Shaping a minibinder for a TraR/DksA family regulator

The target is a TraR/DksA family transcriptional regulator from Oceanospirillales, or possibly one domain of it: MDYHSLKQRLKTRENELTQRIERIKQNMQQSANKDWSEQAQERENDEVMEALGHEAVQELRQVKQAIQRIDEDEYGTCEHCGQAIPEARLEIMPYTARCIRCADQQQAMNR

The starting design is a helical minibinder of 83 residues: SFEEDLERFLEDIKRLVEEAKSSGDMEELARRTAEAIRRVEDKEARLVVEFEVMQARAALAAGDLDKFLSIIERNLREVLDAQ

Predicted complex (target, then binder):
């Protein structure tokens, strides 16, 4: 797997997510400047925007962690068992830090 | 780092809210919260913190400090604990 190309795609995604969060923040700031009656209706719209912003924030954290793992030469290595994570898994789940065995074990323990 | 900056901010905001409960000074809380946001060094972390604090603005305006803190704490913990 070409980690230089992957890191560039991750940096591009990081920038997209940052811009998305900033636009959501600006939209919600405009709503806060309106009078009370208008703010009640816009609160319902703000809840949708909050959910979208939370999704972007969660992905932003994952992207930054993946970039850090590349920089530390840990990307593609399972953080739990130390074995290589298959490239097919990384192509589908580029943010994962665990191989499928350790990921399944973690899910079982969380139940 | 990103996560360290979020954790530090969470500790700071908890302390600021407890001080505001004791003093009753909501203007000081708002000022110190803005200062704590500016101290976040990672730019992406600062944006996340700004976003999460903004979601609690109605609780601050209502003087509901417990709700103000609970919104911020829940949301930042979800970012820090995400799998």
């Amino acid at each position: 797997m070409d980690y230089h190309s992957l890191k560039q795609r991750l940096k591009t995604r990081e920038n997209e997510l940052t811009q998305r969060i900033e636009r959501i923040k600006q939209n919600m700031q405009q709503s806060a400047n309106k009078d009370w009656s208008e703010q009640a209706q816009e609160r319902e719209n703000d809840e949708v925007m909050e959910a979208l912003g939370h999704e972007a924030v969660q992905e932003l954290r994952q992207v930054k962690q993946a970039i850090q793992r590349i920089d530390e030469d840990e990307y593609g290595t399972c953080e739990h068992c130390g074995q290589a994570i298959p490239e097919a898994r990384l192509e589908i789940m580029p943010y994962t830090a665990r191989c499928i065995r350790c990921a399944d074990q973690q899910q079982a323990m969380n139940r | 780092s990103f996560e360290e900056d979020l954790e530090r901010f969470l500790e700071d905001i908890k302390r600021l809210v407890e001080e505001a409960k004791s003093s009753g000074d909501m203007e000081e809380l708002a000022r110190r919260t803005a200062e704590a946001i500016r101290r976040v060094e990672d730019k992406e972390a600062r944006l996340v913190v700004e976003f999460e604090v903004m979601q609690a603005r109605a609780a601050l305006a209502a003087g509901d400090l417990d709700k103000f803190l609970s919104i911020i704490e829940r949301n930042l913990r979800e970012v820090l604990d995400a799998q």

The site is helical. It offers a hydrophobic surface formed by the target's Ile21, Ile24, Met28, Val57 and Leu60, set among charged residues that include Glu14, Glu22, Lys25, Arg43, Asp46, Arg61 and Lys64. All structures and binding effects described here are computed predictions, not experimental findings. Each trial mutates the incumbent, the best design so far, and is compared with it.

What happens with threonine in place of Asn75, on the binder's fourth helix? The model cannot place the starting design reliably, so Asn75 has no contacts to describe. The mutation is predicted to be deleterious and is dropped. The variant's placement is also uncertain, leaving the result unexplained.

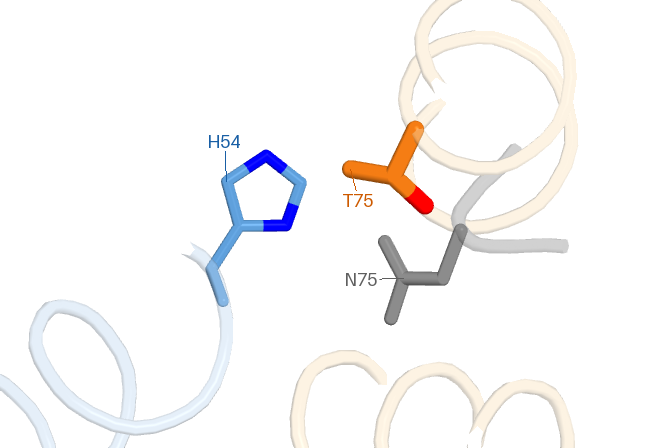
Threonine replaces Asn75, with the old side chain in gray, the new one in orange and the target's His54 in blue. These views use one predicted model apiece and draw its polar contacts as dashes; the text counts only contacts that most of the models share.

What about arginine in place of Ala58, on the third helix? This alanine likewise has no defined partners. Predicted affinity increases greatly, and the variant becomes the incumbent. The binder now has a well-defined position, with Arg58 forming a salt bridge to the target's Asp46. The long, positive side chain probably supplies an anchor that outweighs any repulsion from the target's nearby Arg43.

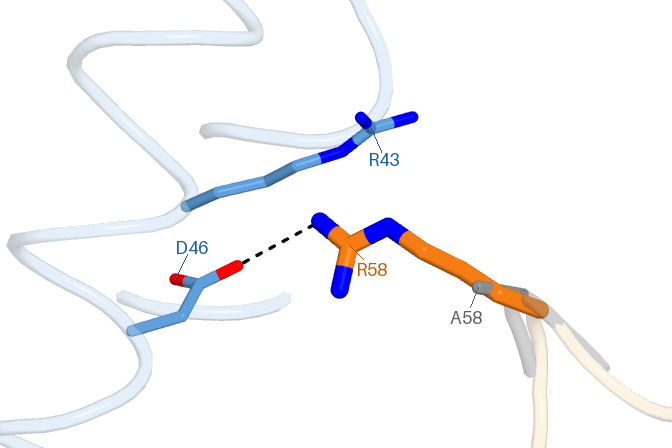
Arginine replaces Ala58, shown with the target's Arg43 and Asp46.

How does the binder fare with arginine in place of Glu3, serine in place of Glu44 and glycine in place of Asn75? Glu3, on the first helix, pairs with the target's Arg61, and Asn75 hydrogen-bonds to its His54. Glu44, on the third helix, lies against the target's Glu14 and Leu60 and forms a salt bridge with its Lys64. The variant comes out far behind in the prediction. Ser44 hydrogen-bonds to Glu14 and still touches Leu60 and Lys64, but loses the salt bridge, while Arg3 and Gly75 make no lasting contact. Lost polar interactions and a helix loosened by glycine could both contribute.

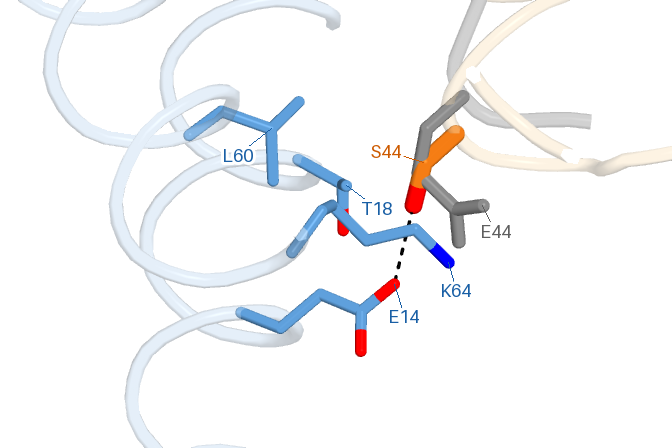
Serine replaces Glu44, shown with the target's Glu14, Thr18, Leu60 and Lys64.

What does tyrosine in place of Phe68 do? This fourth-helix residue makes no consistent contact with the target. By the model, the variant is more likely to bind, and Tyr68 joins Arg58 in the incumbent. The tyrosine does not engage the target either, so contacts do not explain the gain.

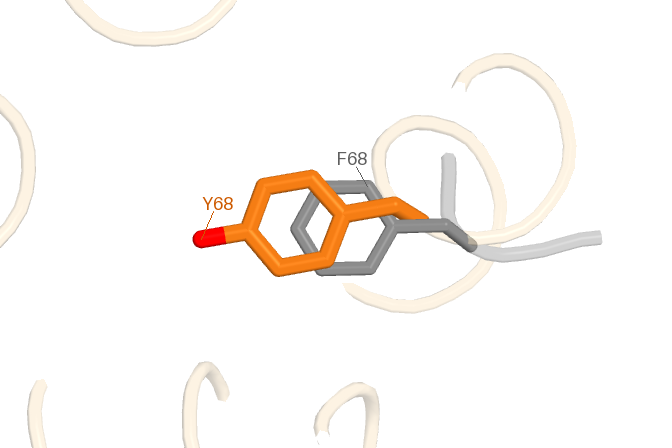
Tyrosine replaces Phe68, with no target residue near enough to be drawn.

What follows from alanine in place of Gln55, which rests against the target's Met28 and Glu50 from the third helix? Predicted affinity decreases, so glutamine stays. Alanine keeps the contact with Glu50 but loses Met28, and the binder's Asn75 now packs against the target's His54. A methyl group is probably too short to cover the surface that glutamine does.

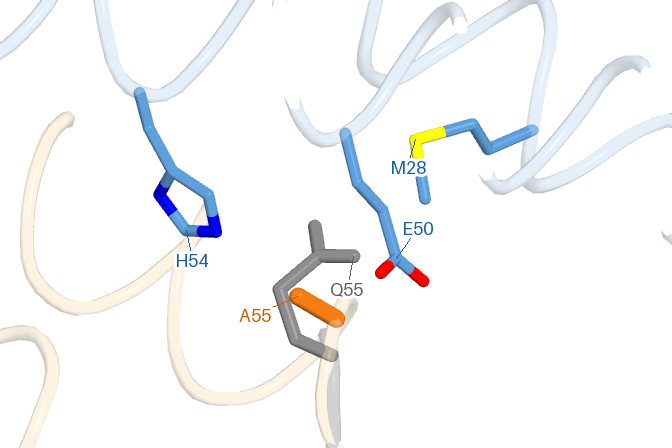
Alanine replaces Gln55, shown with the target's Met28, Glu50 and His54.

What about phenylalanine in place of Val48, a third-helix residue that touches the target's Val57? The mutation is predicted to be strongly deleterious. The model no longer finds a reliable arrangement for the pair. Both side chains are hydrophobic, so the likely problem is size: a ring may not fit where valine sits between the helices.

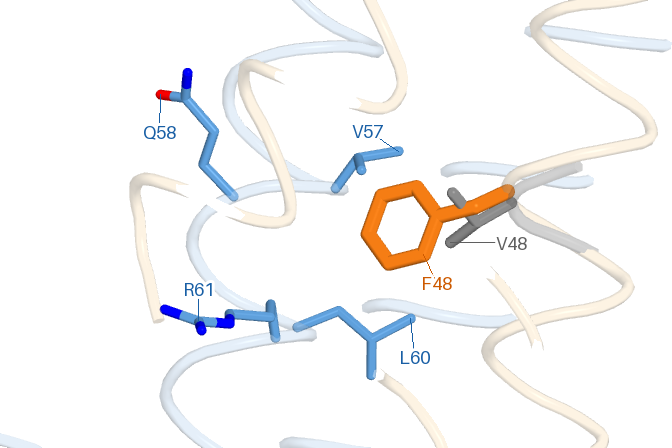
Phenylalanine replaces Val48, overlaid on the incumbent's pose with the target's Val57, Gln58, Leu60 and Arg61.

What does arginine in place of Glu3 do alone? The glutamate forms a salt bridge with the target's Arg61. The change is predicted to be roughly neutral, and the incumbent stands. Arg3 has no steady partner, and Arg61 loses a backbone hydrogen bond with the binder's Leu80 while gaining contact with its Ala82. The salt bridge appears dispensable, which suggests that the earlier triple mutant suffered from its other mutations or from the combination.

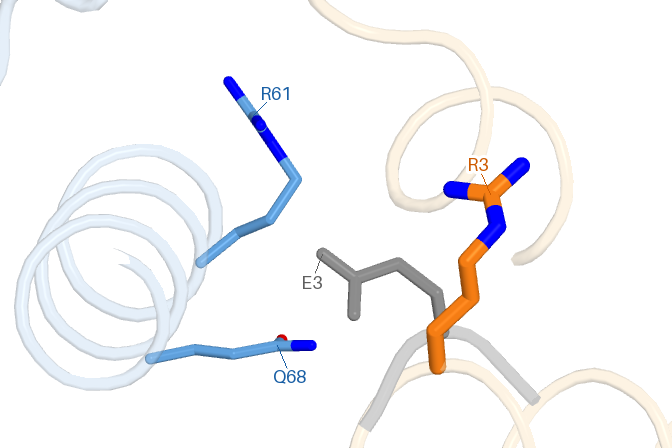
Arginine replaces Glu3, shown with the target's Arg61 and Gln68.

How does methionine fare in place of Phe51? From the middle of the third helix, the ring contacts the target's Ile21, Ile24, Lys25, Gly53 and His54. The model rates this variant far less likely to bind. It also cannot dock it with confidence. A slender, flexible chain probably fails to fill the space between target helices as a broad ring does.

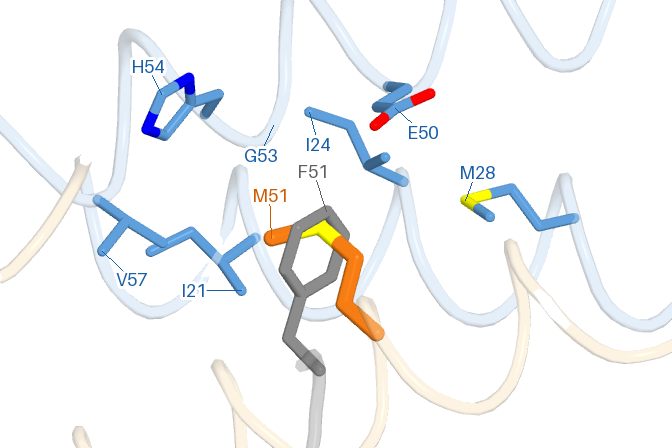
Methionine replaces Phe51, shown with the target's Ile21, Ile24, Met28, Glu50, Gly53, His54 and Val57.

What happens with tyrosine in place of the binder's Glu50, glutamine in place of Met54 and glutamate in place of Val79? On the third helix, Glu50 pairs with the target's Lys25 near its Glu22, and Met54 lies along its Lys25, Met28 and Gln29. Val79, on the fourth, touches the target's Val57 and Arg61. Predicted affinity decreases sharply, and no dependable pose remains. Removing a salt bridge while making hydrophobic contacts polar is a plausible cause, though the individual effects cannot be separated.

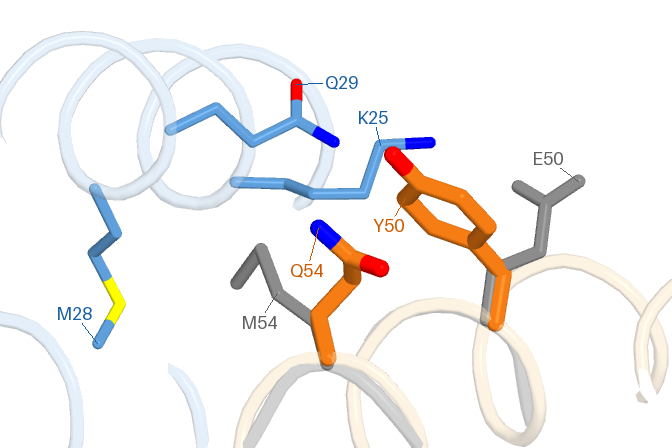
Tyrosine and glutamine replace the binder's Glu50 and Met54, overlaid on the incumbent's pose with the target's Lys25, Met28 and Gln29.

What about tyrosine in place of Leu47, on the third helix against the target's Thr18, Ile21 and Glu22? The prediction puts this variant far behind. Tyr47 touches the target's Ile21 and Leu60 and hydrogen-bonds to its Glu22, but the binder's Phe2 and Asp42 both lose hold of the target's Lys64. Accommodating the larger ring seems to disturb the surrounding interface more than the new contacts can repay.

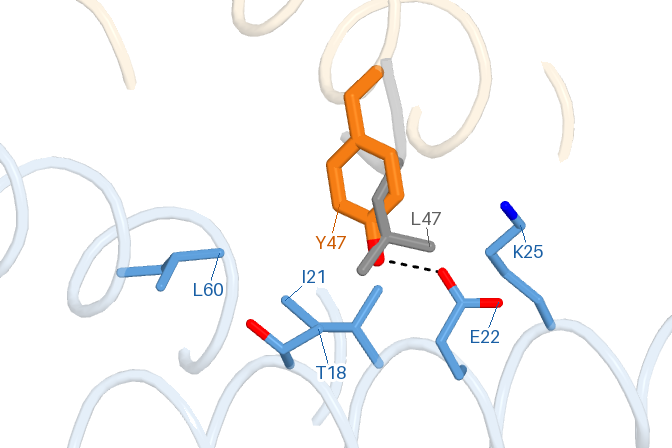
Tyrosine replaces Leu47, shown with the target's Thr18, Ile21, Glu22, Lys25 and Leu60.

What comes of serine in place of Glu3, glycine in place of Ala56 and tryptophan in place of Gln83? Glu3 pairs with the target's Arg61, Ala56 on the third helix has no regular target partner, and Gln83 at the chain's end makes a backbone hydrogen bond with the target's Gln62. The combination is predicted to be beneficial, and all three mutations enter the incumbent. Trp83 lies against the target's Arg61, Lys64 and Gln65, with a backbone hydrogen bond to Gln65, while Ser3 and Gly56 make no steady contact. Nearby, the binder's Ala82 gains contact with Arg61, and its Val79 leaves the target's Val57. An indole covering the hydrocarbon stems of long polar side chains could explain the gain, but tryptophan is not tested alone.

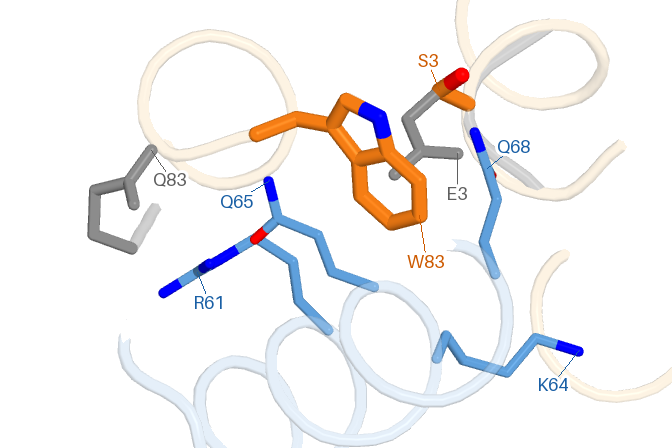
Tryptophan and serine replace Gln83 and Glu3, with the old binder overlaid on the new pose beside the target's Arg61, Lys64, Gln65 and Gln68.

What is the effect of alanine in place of Asp42, histidine in place of Glu44 and serine in place of Arg58? Asp42, in the loop before the third helix, and Glu44 both pair with the target's Lys64, while Arg58 pairs with its Asp46. This variant is much less likely to bind, by the model. Its position on the target becomes uncertain, probably because charge pairing is removed at both ends of the helix. That fits the earlier gain from Arg58, without showing which loss matters most.

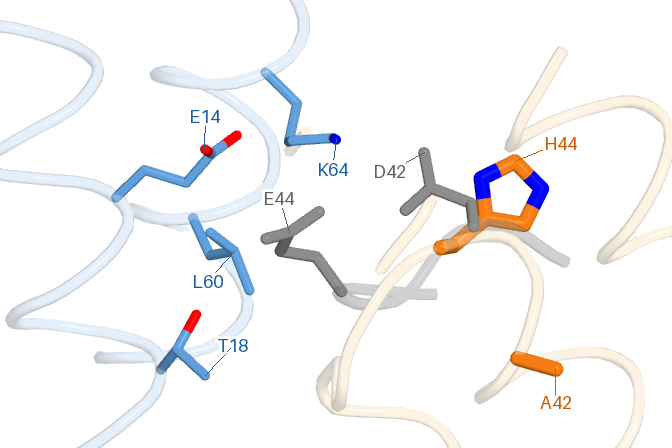
Histidine and alanine replace Glu44 and Asp42, overlaid on the incumbent's pose with the target's Glu14, Thr18, Leu60 and Lys64.

How does threonine do in place of Phe2, which reaches the target's Arg61 and Lys64 from the first helix? The result is a large decrease in predicted affinity. Thr2 makes no lasting contact, Trp83 loses its hydrogen bond to the target's Gln65, and Phe51 parts from the target's His54. The ring may both cover the stems of the basic residues and steady the wider interface.

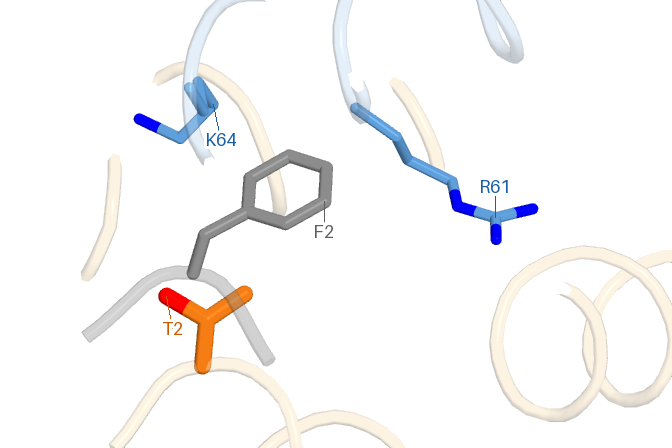
Threonine replaces Phe2, shown with the target's Arg61 and Lys64.

What about proline in place of Asp42, the loop residue paired with the target's Lys64? The variant falls far behind in the prediction. Pro42 does not engage the target, and the binder's Glu44 loses contact with the target's Leu60. The missing charge is a likely cause, although proline's rigid backbone may also reshape the loop.

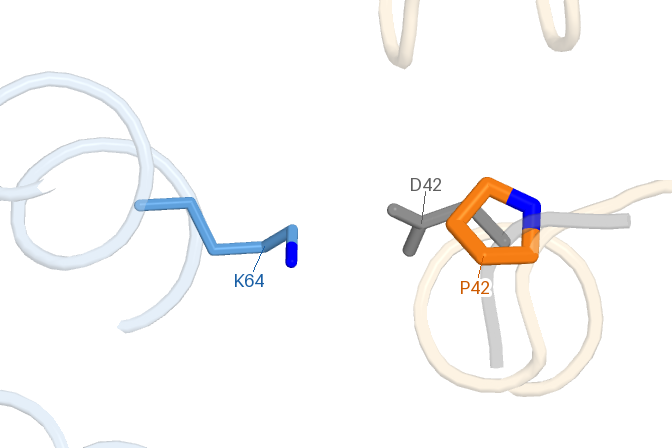
Proline replaces Asp42, shown with the target's Lys64.

What happens with glutamine in place of Glu44, phenylalanine in place of Leu47 and aspartate in place of Phe51? Glu44 pairs with the target's Lys64, while Leu47 and Phe51 cover the surface around its Ile21. Together the mutations are predicted to be highly deleterious. No clear binding mode emerges. Putting a charge on that hydrophobic surface is probably costly, but the other mutations may share the blame.

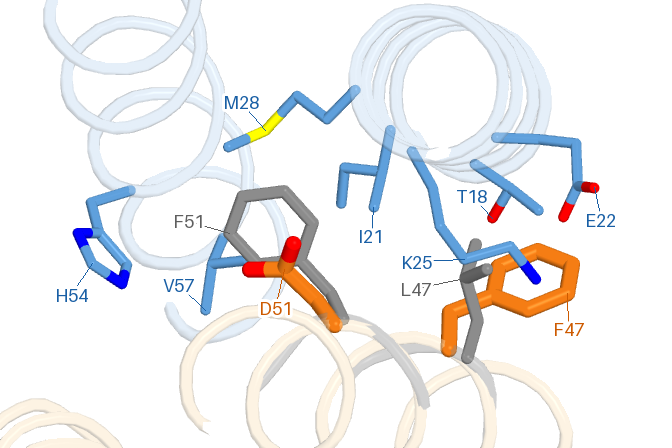
Aspartate and phenylalanine replace Phe51 and Leu47, shown with the target's Thr18, Ile21, Glu22, Lys25, Met28, His54 and Val57.

What follows from valine in place of Leu47, isoleucine in place of Phe51 and lysine in place of Glu78? Leu47 and Phe51 meet at the target's Ile21, while Glu78, on the fourth helix, only grazes its Gln58. Predicted affinity decreases steeply, and the incumbent stands. The binder shifts, with Val47 on the target's Ile21 and Val57 and Ile51 on its Met28, Glu50 and Gly53. Lys78 finds no steady partner, and the binder's Asp42 loses its salt bridge. The shift suggests that shape matters as well as hydrophobicity, though no mutation is isolated here.

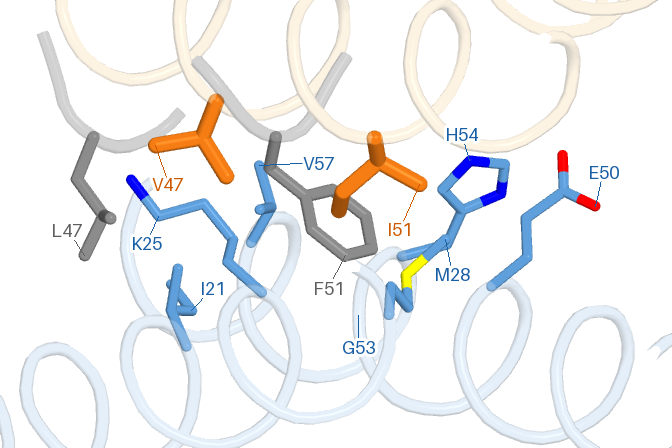
Isoleucine and valine replace Phe51 and Leu47, shown with the target's Ile21, Lys25, Met28, Glu50, Gly53, His54 and Val57.

The best design overall carries Ser3, Gly56, Arg58, Tyr68 and Trp83, has a confidently modelled interface, and comes out far ahead of the start in the prediction: SFSEDLERFLEDIKRLVEEAKSSGDMEELARRTAEAIRRVEDKEARLVVEFEVMQGRRALAAGDLDKYLSIIERNLREVLDAW

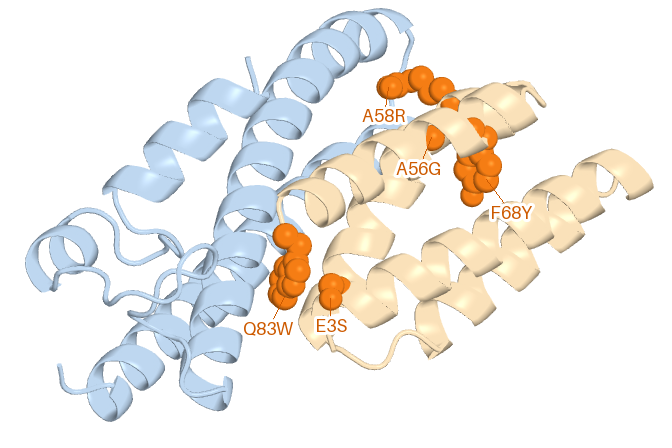
The whole final complex shows the target in pale blue, the binder in pale orange and the side chains that differ from the start as orange spheres.

Against this target, the predictions favor a binder whose third helix presents a closely fitted hydrophobic center: leucine at 47 against the target's Ile21, a compact valine at 48 against its Val57, and phenylalanine at 51 reaching from its Ile21 to its His54. Glutamine is preferred to alanine at 55. The binder's Met54 and Glu50 add packing and charge pairing around the target's Lys25, though neither is tested alone.

Around that center, the predictions favor complementary charges, with arginine at 58 for the target's Asp46 and acidic residues at 42 and 44 for its Lys64. They also favor aromatic cover for the target's Arg61 and Lys64, from Phe2 and probably Trp83, and tyrosine at 68 for reasons the contacts do not reveal. The changes to avoid, by the model, are bulky rings at 47 or 48, loss of the ring at 2 or 51, proline at 42, and removal of the charges at the ends of the third helix.